# Fitting an antibody to a mixed charged and nonpolar surface

The site on this antibiotic biosynthesis monooxygenase from Pseudomonadota posed a problem of mixed chemistry. Arginines and glutamates lay among nonpolar side chains, so a binder had to cover hydrophobic surface without burying unpaired charges. The effects of mutations were inferred from predicted complexes, so structures and outcomes alike were computed, not measured.

Target sequence: MSNSVKIIAILTARPGKAEALGTLLDSMVAPSRAEPGNLRWDVWQDQNDPGLFVLDELYTDGEAVIAHRETPHFRNYFSKINDLAERTALVLGSVHVA

Starting antibody Fv: VH: QVQLQESGPGLVKPSETLSLTCTVSGFSHNEEPNHWVRQAPGKGLEWLGVISYYGFTVYNTPFTSRLTISVDTSKNQFSLKLSSVTAADTAVYYCARNDLSFEAHWGQGTLVTVSS VL: EIVLTQSPDFQSVTPKEKVTITCRASQSVGTNLHWYQQKPDQSPKLLIKHASTLASGIPSRFSGSGSGTDFTLTINSLEAEDAATYYCQQAKYFPRTFGQGTKLEIK

Predicted complex (target, then binder):
């Protein structure tokens, strides 16, 4: 998809917050995947650090990204995330994608 | 608290380009898209389009050929350009966004009159 | 595009009466429907978010209900300051759309 948008978010739980972070991320999965323009919304966890999570998101286009950012589930997530984790998000276009 | 302020010329000649800027003050991150809405005198609200801080845009269908919305993240500014204007484009123009609690923030609006 | 049709277009009302304004969507928007109040020469003011949740600072005489295609804004004991134009707005789909508006005047 030439217009697709990949988002990679790296979340490092603050001390004592890994379980709360995991619970917040669990709440995001079904609603995000139900969005019309969402192609993927996956949570990955580091095999050594249980507080380190990676979100693998894929959207049909930039419109779908805007729609995601205006959902209640995203706004709830974003209102809480800075208290739970250090967040880095990368908004990516394709270079070589199968 | 987020505040939005529209600015730009209040008078534009037919066939020229209407150009407005929305300046956002207070903390606002890349996660809150910015919308443009207009209202012709005595008429209802008309959604024009939206932009993310990443530059992704969606335009309302009637405006896809004439409307450009842009962002300057270094200045926290969002701009609207509407080309080939006519008297029908006379309106109050608003910028707006919802914060993380879904509370709406609207600029005060700026009247743009299209007249010879 | 989602068309939102409000009813009535305008209504002249007596203070302390109950007022009901409807909004019908041309297809389901779930609960992603908001209500705005606009007074002359002012920016729109959010009243109800997501069909039924009161926005911050809004008096409890305002309420909203509905889901899917049929939505209602209720003013339960109208006050003189409620004279305004009311708009519904859907945010499920792009383009975002507004209803045509309902103007309330005080008798």
């Amino acid at each position: 998809m030439s217009n697709s948008v990949k988002i990679i978010a790296i979340l490092t739980a603050r001390p004592g917050k890994a379980e709360a972070l995991g619970t917040l991320l669990d709440s995001m999965v079904a609603p995000s995947r139900a969005e019309p323009g969402n192609l993927r919304w996956d949570v990955w966890q580091d095999q050594n650090d249980p507080g380190l999570f990676v979100l693998d998101e894929l959207y049909t286009d930039g419109e779908a990204v805007i729609a995601h950012r205006e959902t209640p589930h995203f706004r709830n997530y974003f209102s809480k995330i800075n208290d739970l984790a250090e967040r880095t998000a990368l908004v990516l276009g394709s270079v070589h994608v199968a | 608290q987020v505040q939005l302020q529209e600015s730009g010329p209040g008078l534009v000649k037919p066939s020229e380009t209407l150009s407005l800027t929305c300046t956002v003050s207070g903390f606002s991150h890349n996660e809150e898209p910015n919308h443009w809405v207009r209202q012709a005198p005595g008429k209802g609200l008309e959604w024009l389009g939206v932009i993310s801080y990443y530059g992704f845009t969606v335009y309302n269908t009637p405006f896809t050929s004439r409307l450009t919305i842009s962002v300057d993240t270094s200045k926290n500014q969002f701009s609207l350009k509407l080309s080939s204007v006519t008297a029908a484009d006379t309106a109050v123009y608003y910028c707006a966004r919802n914060d993380l609690s879904f509370e709406a923030h609207w600029g005060q609006g700026t009247l743009v009159t299209v007249s010879s | 595009e989602i068309v939102l049709t409000q009813s009535p277009d305008f209504q002249s009302v007596t203070p302390k009466e109950k007022v009901t304004i409807t909004c019908r969507a041309s297809q389901s928007v779930g609960t992603n429907l908001h209500w705005y109040q606009q007074k002359p020469d002012q920016s729109p003011k959010l009243l109800i978010k997501h069909a039924s949740t009161l926005a911050s600072g809004i008096p409890s005489r305002f309420s909203g209900s509905g889901s899917g295609t049929d939505f209602t804004l209720t003013i339960n004991s109208l006050e003189a300051e409620d004279a305004a134009t009311y708009y519904c707005q859907q945010a499920k789909y792009f383009p975002r759309t507004f209803g045509q508006g309902t103007k309330l005047e005080i008798k």

Numbering ran sequentially along each chain, not by an antibody convention. The site comprised helical target residues between G62 and S79, plus strand residues V5, R87 and V91. Each variant was compared with its parent, the best design up to that point.

## 1. Heavy-chain E31→D and N98→L

Heavy-chain E31→D with N98→L was predicted to diminish binding greatly. In CDR-H1, E31 had formed salt bridges with target R69 and R87 and lain against F74 and F78, while N98 in CDR-H3 made a backbone hydrogen bond to target R75. The variant could not be placed reliably. Aspartate may have been too short to reach the arginines, but neither mutation was tested alone.

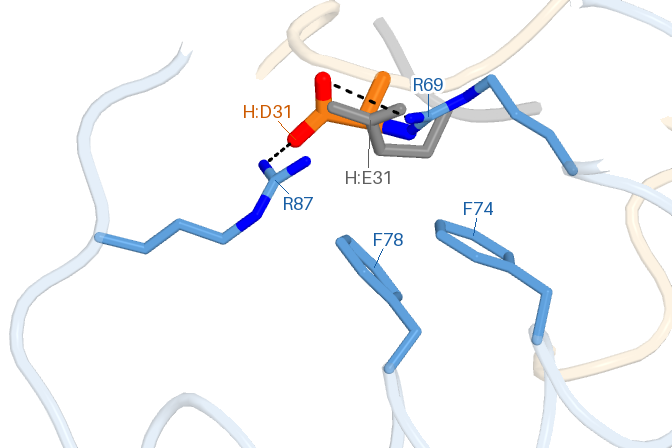
Heavy-chain E31→D, with the old side chain gray, the new one orange, and target R69, F74, F78 and R87 blue. Each close-up shows one of several predicted models, with close polar atoms joined by dashes; the description keeps to bonds found in a majority of the models.

## 2. Heavy-chain V50→I and N98→W

The calculation disfavored heavy-chain V50→I with N98→W. V50 in CDR-H2 had rested against target I66, and N98 had bonded to target R75. Both replacements added bulk and may have crowded the interface, although no dependable pose emerged to show this.

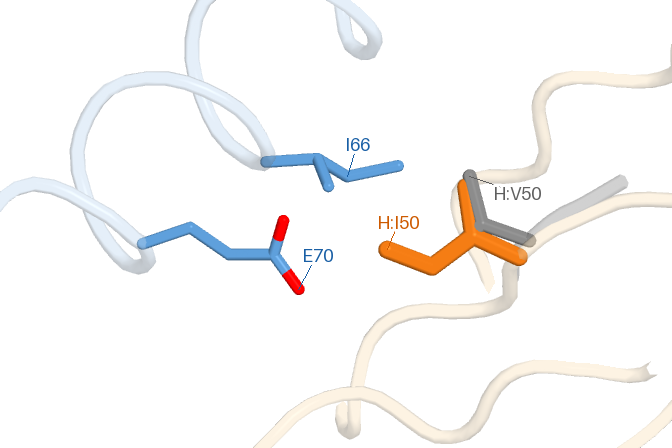
Heavy-chain V50→I with target I66 and E70.

## 3. Heavy-chain H35→R

Heavy-chain H35→R was expected to reduce affinity sharply. H35 in CDR-H1 had hydrogen-bonded to target E70, and the variant's placement was uncertain. Arginine can pair with glutamate, so the result suggested that the compact histidine ring suited this space better than a long cation.

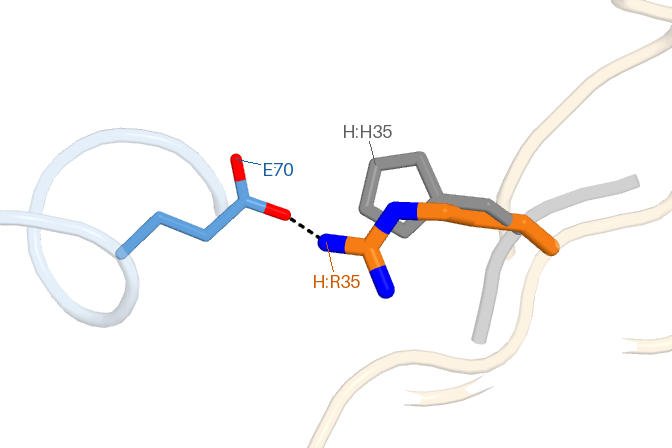
Heavy-chain H35→R with target E70.

## 4. Heavy-chain H29→D

Heavy-chain H29→D left predicted binding essentially unchanged. Either residue at this CDR-H1 position lay against target F78. Heavy-chain E32 gained a salt bridge to target R75 without evident net benefit, and the mutation was not kept.

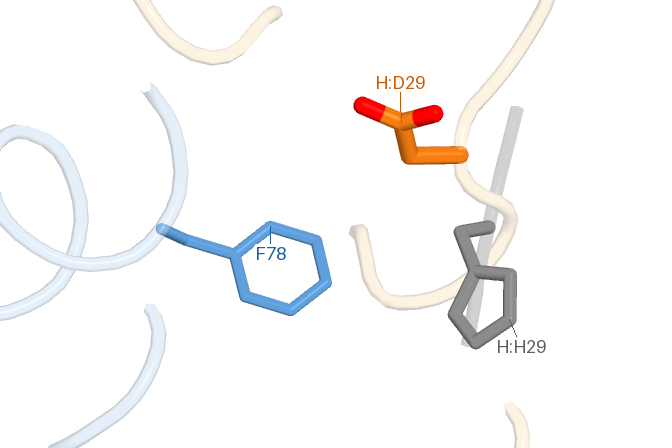
Heavy-chain H29→D with target F78.

## 5. Heavy-chain N30→E and V58→N

Together, heavy-chain N30→E and V58→N were predicted to diminish binding. Position 30 made no stable contact before or after. In CDR-H2, N58 kept valine's contact with target E63 and added a hydrogen bond to it.

Other polar contacts appeared, but heavy-chain F56 lost its packing against target V65 and I66, and heavy-chain H29 lost target F78. The lost packing may have outweighed the polar gains.

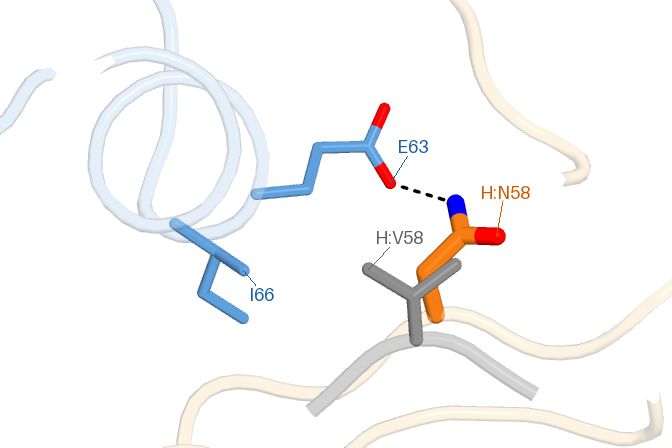
Heavy-chain V58→N with target E63 and I66.

## 6. Heavy-chain E31→Y and Y54→L

Heavy-chain E31→Y with Y54→L was strongly disfavored by the calculation. Tyrosine removed the charge that had paired with target R69 and R87, while leucine replaced a CDR-H2 ring touching target V91. No reliable pose resulted, leaving loss of the salt bridges a plausible but unproven cause.

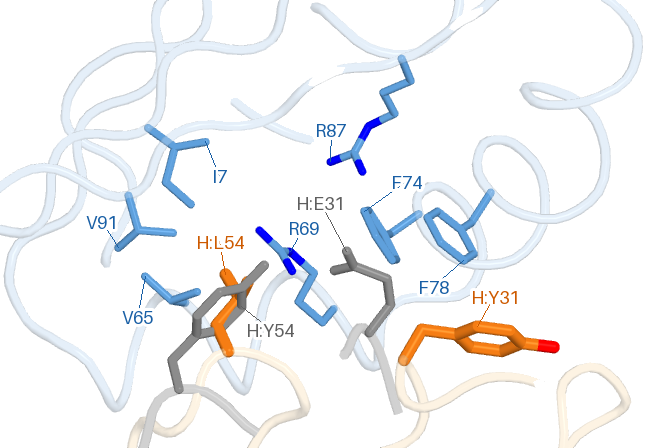
Heavy-chain E31→Y and Y54→L with target residues including R69, R87 and V91.

## 7. Heavy-chain F56→E and N98→P

Combining heavy-chain F56→E and N98→P was expected to reduce affinity greatly. F56 in CDR-H2 had covered a nonpolar patch of target V5, G62, V65, I66 and V91, where a carboxylate would be costly to bury. Proline could also have distorted the backbone that bonded to target R75. The model was too uncertain to confirm either explanation.

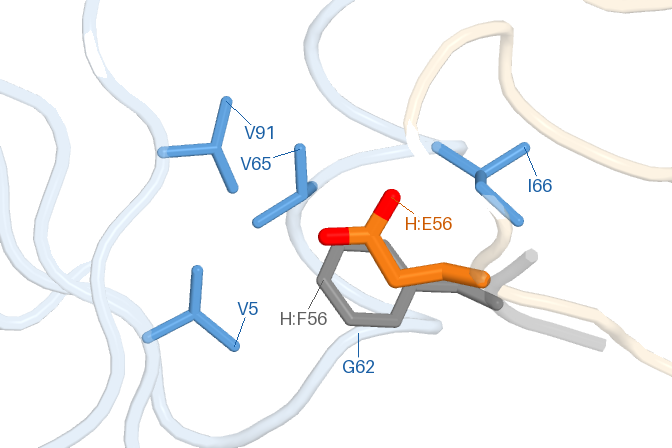
Heavy-chain F56→E with target V5, G62, V65, I66 and V91.

## 8. Heavy-chain E32→Q and Y54→D

Heavy-chain E32→Q with Y54→D was predicted to boost binding, and this variant became the parent. E32 in CDR-H1 had only grazed target R75, whereas glutamine hydrogen-bonded to it and to the backbone of target R69. Position 54 exchanged contact with target V91 for a salt bridge to R69.

An amide can donate hydrogen bonds that a carboxylate cannot, and aspartate complements arginine, so either mutation could have helped. Their gains apparently outweighed the loss of heavy-chain N98's bond to target R75 and heavy-chain F102's contacts with target E70 and T71.

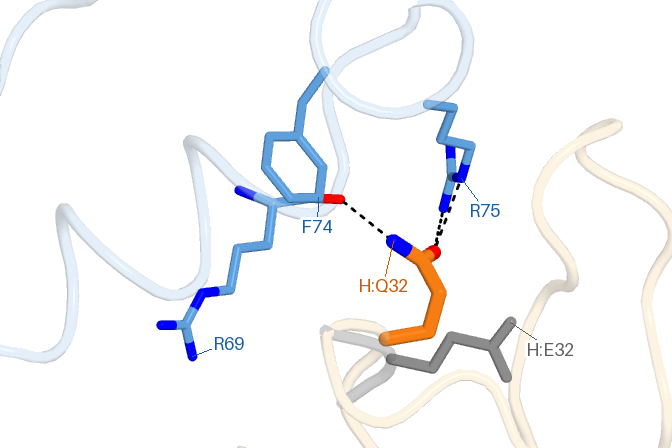
Heavy-chain E32→Q with target R69, F74 and R75.

## 9. Light-chain F94→L and R96→Y

The calculation strongly disfavored light-chain F94→L with R96→Y. In CDR-L3, F94 had lain across target E63, I66 and A67, and R96 had formed a salt bridge with target E70. The variant lacked a trustworthy pose, but a smaller nonpolar surface and a missing positive charge could both have contributed.

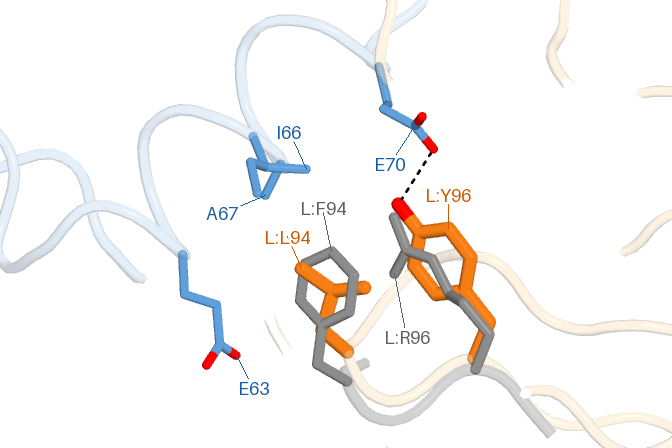
Light-chain F94→L and R96→Y with target E63, I66, A67 and E70.

## 10. Heavy-chain S52→T and D54→K

Heavy-chain S52→T with D54→K was predicted to diminish binding severely. Threonine added a methyl group where S52 in CDR-H2 had touched target I66, and lysine reversed the charge facing target R69. With the complex poorly defined, crowding and repulsion remained inferences.

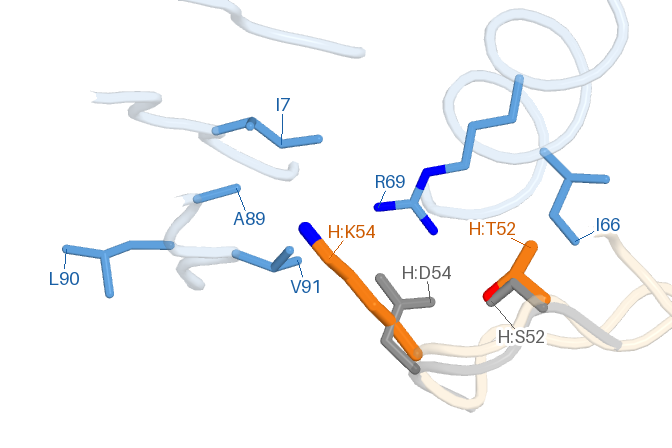
Heavy-chain S52→T and D54→K, superimposed on the parent's pose, with target residues including I66, R69 and V91.

## 11. Heavy-chain V58→D and light-chain R96→E

Pairing heavy-chain V58→D with light-chain R96→E was expected to reduce affinity sharply. The original residues had contacted target E63 and E70, respectively, so each mutation put an acid where it would face another. Repulsion was a likely cause, although the new contacts could not be established.

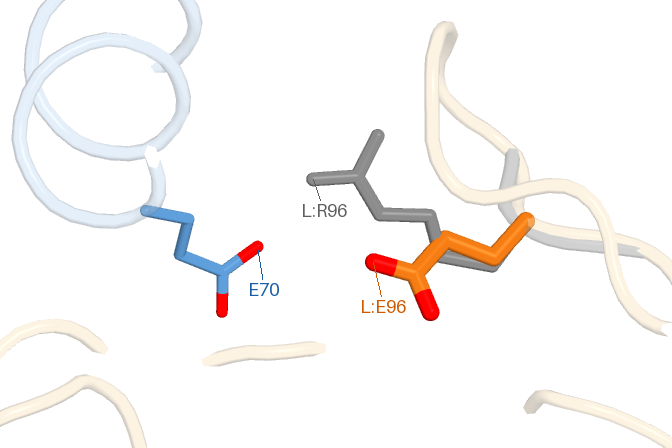
Light-chain R96→E, superimposed on the parent's pose, with target E70.

## 12. Heavy-chain H29→D

Heavy-chain H29→D, now in a parent carrying Q32 and D54, was favored by the calculation and retained. Here H29 had no stable target contact, whereas aspartate lay against target F78. Heavy-chain F102 gained contact with target P72, while heavy-chain D99 lost its backbone bond to target R75.

These shifts did not clearly explain the gain. The same mutation had been neutral in variant 4, suggesting that its value depended on the surrounding sequence.

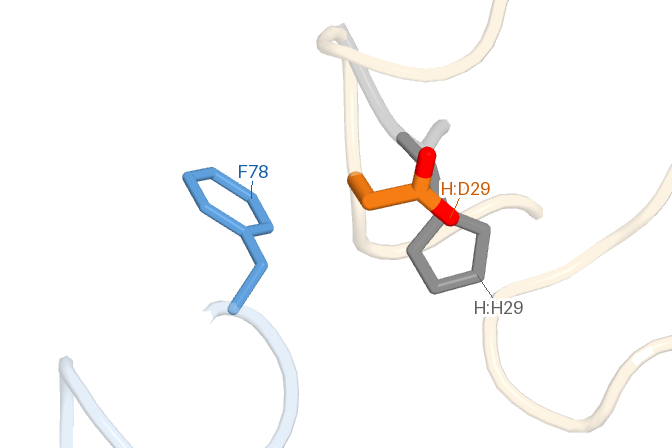
Heavy-chain H29→D with target F78.

## 13. Light-chain T31→S and K92→E

Light-chain T31→S with K92→E was expected to enhance affinity, and both were carried forward. Neither position, in CDR-L1 and CDR-L3 respectively, made stable target contact before or after, and heavy-chain F102 lost its contact with target P72. The contacts therefore offered no explanation, though longer-range electrostatics might have contributed.

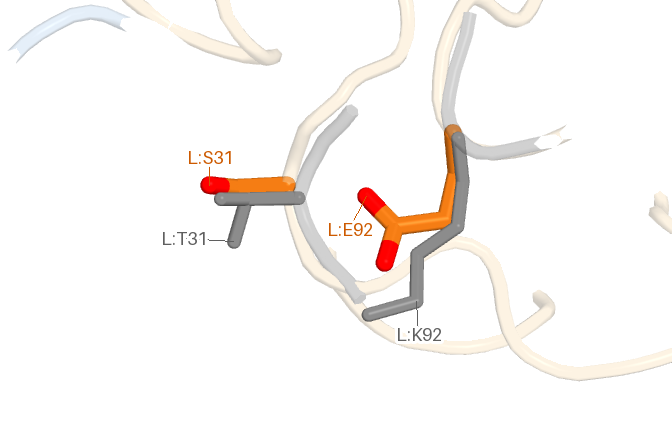
Light-chain T31→S and K92→E, with no target residue near enough to draw.

## 14. Heavy-chain N30→D

Heavy-chain N30→D was predicted to boost binding and was kept. Asparagine in CDR-H1 had made no consistent contact, and aspartate only brushed target F74 and F78. Such light contact explained little, but the added charge may have suited a loop facing several target arginines. Glutamate here had been disfavored in variant 5, though only alongside another mutation and in a different parent.

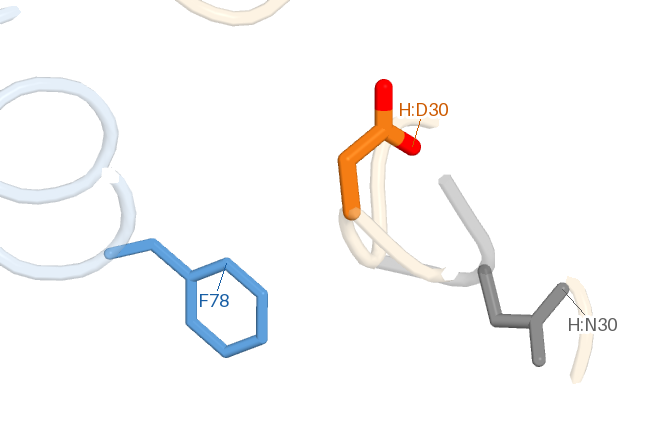
Heavy-chain N30→D, with the parent superimposed on the new pose, beside target F78.

## 15. Heavy-chain L100→K and light-chain R96→K

Heavy-chain L100→K with light-chain R96→K was heavily disfavored by the calculation. L100 in CDR-H3 had nestled against target R75, F78 and S79, whereas lysine merely skimmed F78. Light-chain K96 preserved the salt bridge to target E70.

Heavy-chain Q32 lost its bonds to target R69 and R75, and new contacts from heavy-chain D29 and light-chain H50 apparently did not compensate. A cation beside target R75 may have disturbed this region, but neither mutation was isolated.

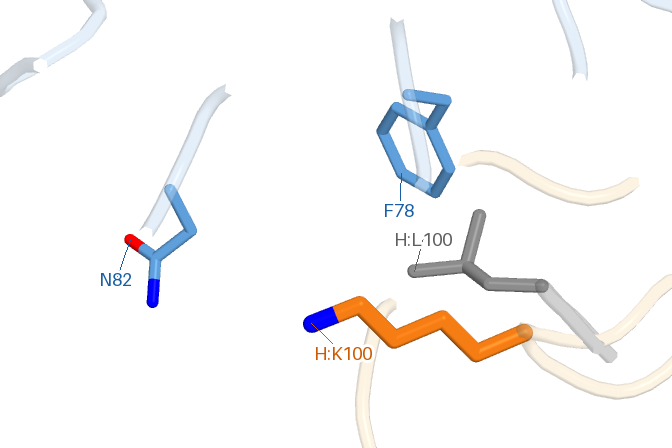
Heavy-chain L100→K, with the parent superimposed on the new pose, beside target F78 and N82.

## The final design and the target's preferences

Variant 14 was the best overall and was strongly favored over the start by the calculation. It carried heavy-chain H29→D, N30→D, E32→Q and Y54→D, with light-chain T31→S and K92→E.

Final sequence: VH: QVQLQESGPGLVKPSETLSLTCTVSGFSDDEQPNHWVRQAPGKGLEWLGVISYDGFTVYNTPFTSRLTISVDTSKNQFSLKLSSVTAADTAVYYCARNDLSFEAHWGQGTLVTVSS VL: EIVLTQSPDFQSVTPKEKVTITCRASQSVGSNLHWYQQKPDQSPKLLIKHASTLASGIPSRFSGSGSGTDFTLTINSLEAEDAATYYCQQAEYFPRTFGQGTKLEIK

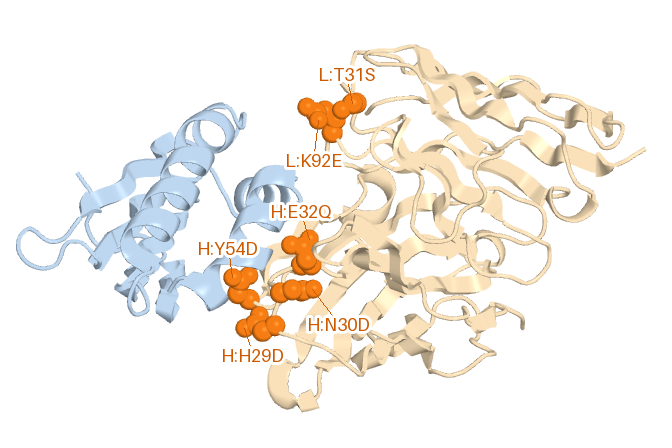
The final complex, with the target pale blue, the binder pale orange, and side chains that differ from the start as orange spheres.

The predictions favored acidic and amide partners for the target's arginines: heavy-chain E31 at R69 and R87, heavy-chain D54 at R69, and heavy-chain Q32 at R75, with aspartates nearby at heavy-chain positions 29 and 30. Target E70 was best served by heavy-chain H35 and light-chain R96.

They also favored keeping nonpolar cover. Heavy-chain F56 and light-chain F94 supplied aromatic rings around target I66, supported by compact heavy-chain P33, V50 and S52. Heavy-chain V58 lay against target E63, and heavy-chain L100 and F102 against target R75, with L100 also reaching F78.

Changes to avoid included like charges facing each other, charged replacements for nonpolar contacts, shortening or neutralizing heavy-chain E31, and extra bulk at heavy-chain positions 35, 50 or 98. Except at position 35, these warnings rested on paired mutations and remained tentative for any single residue.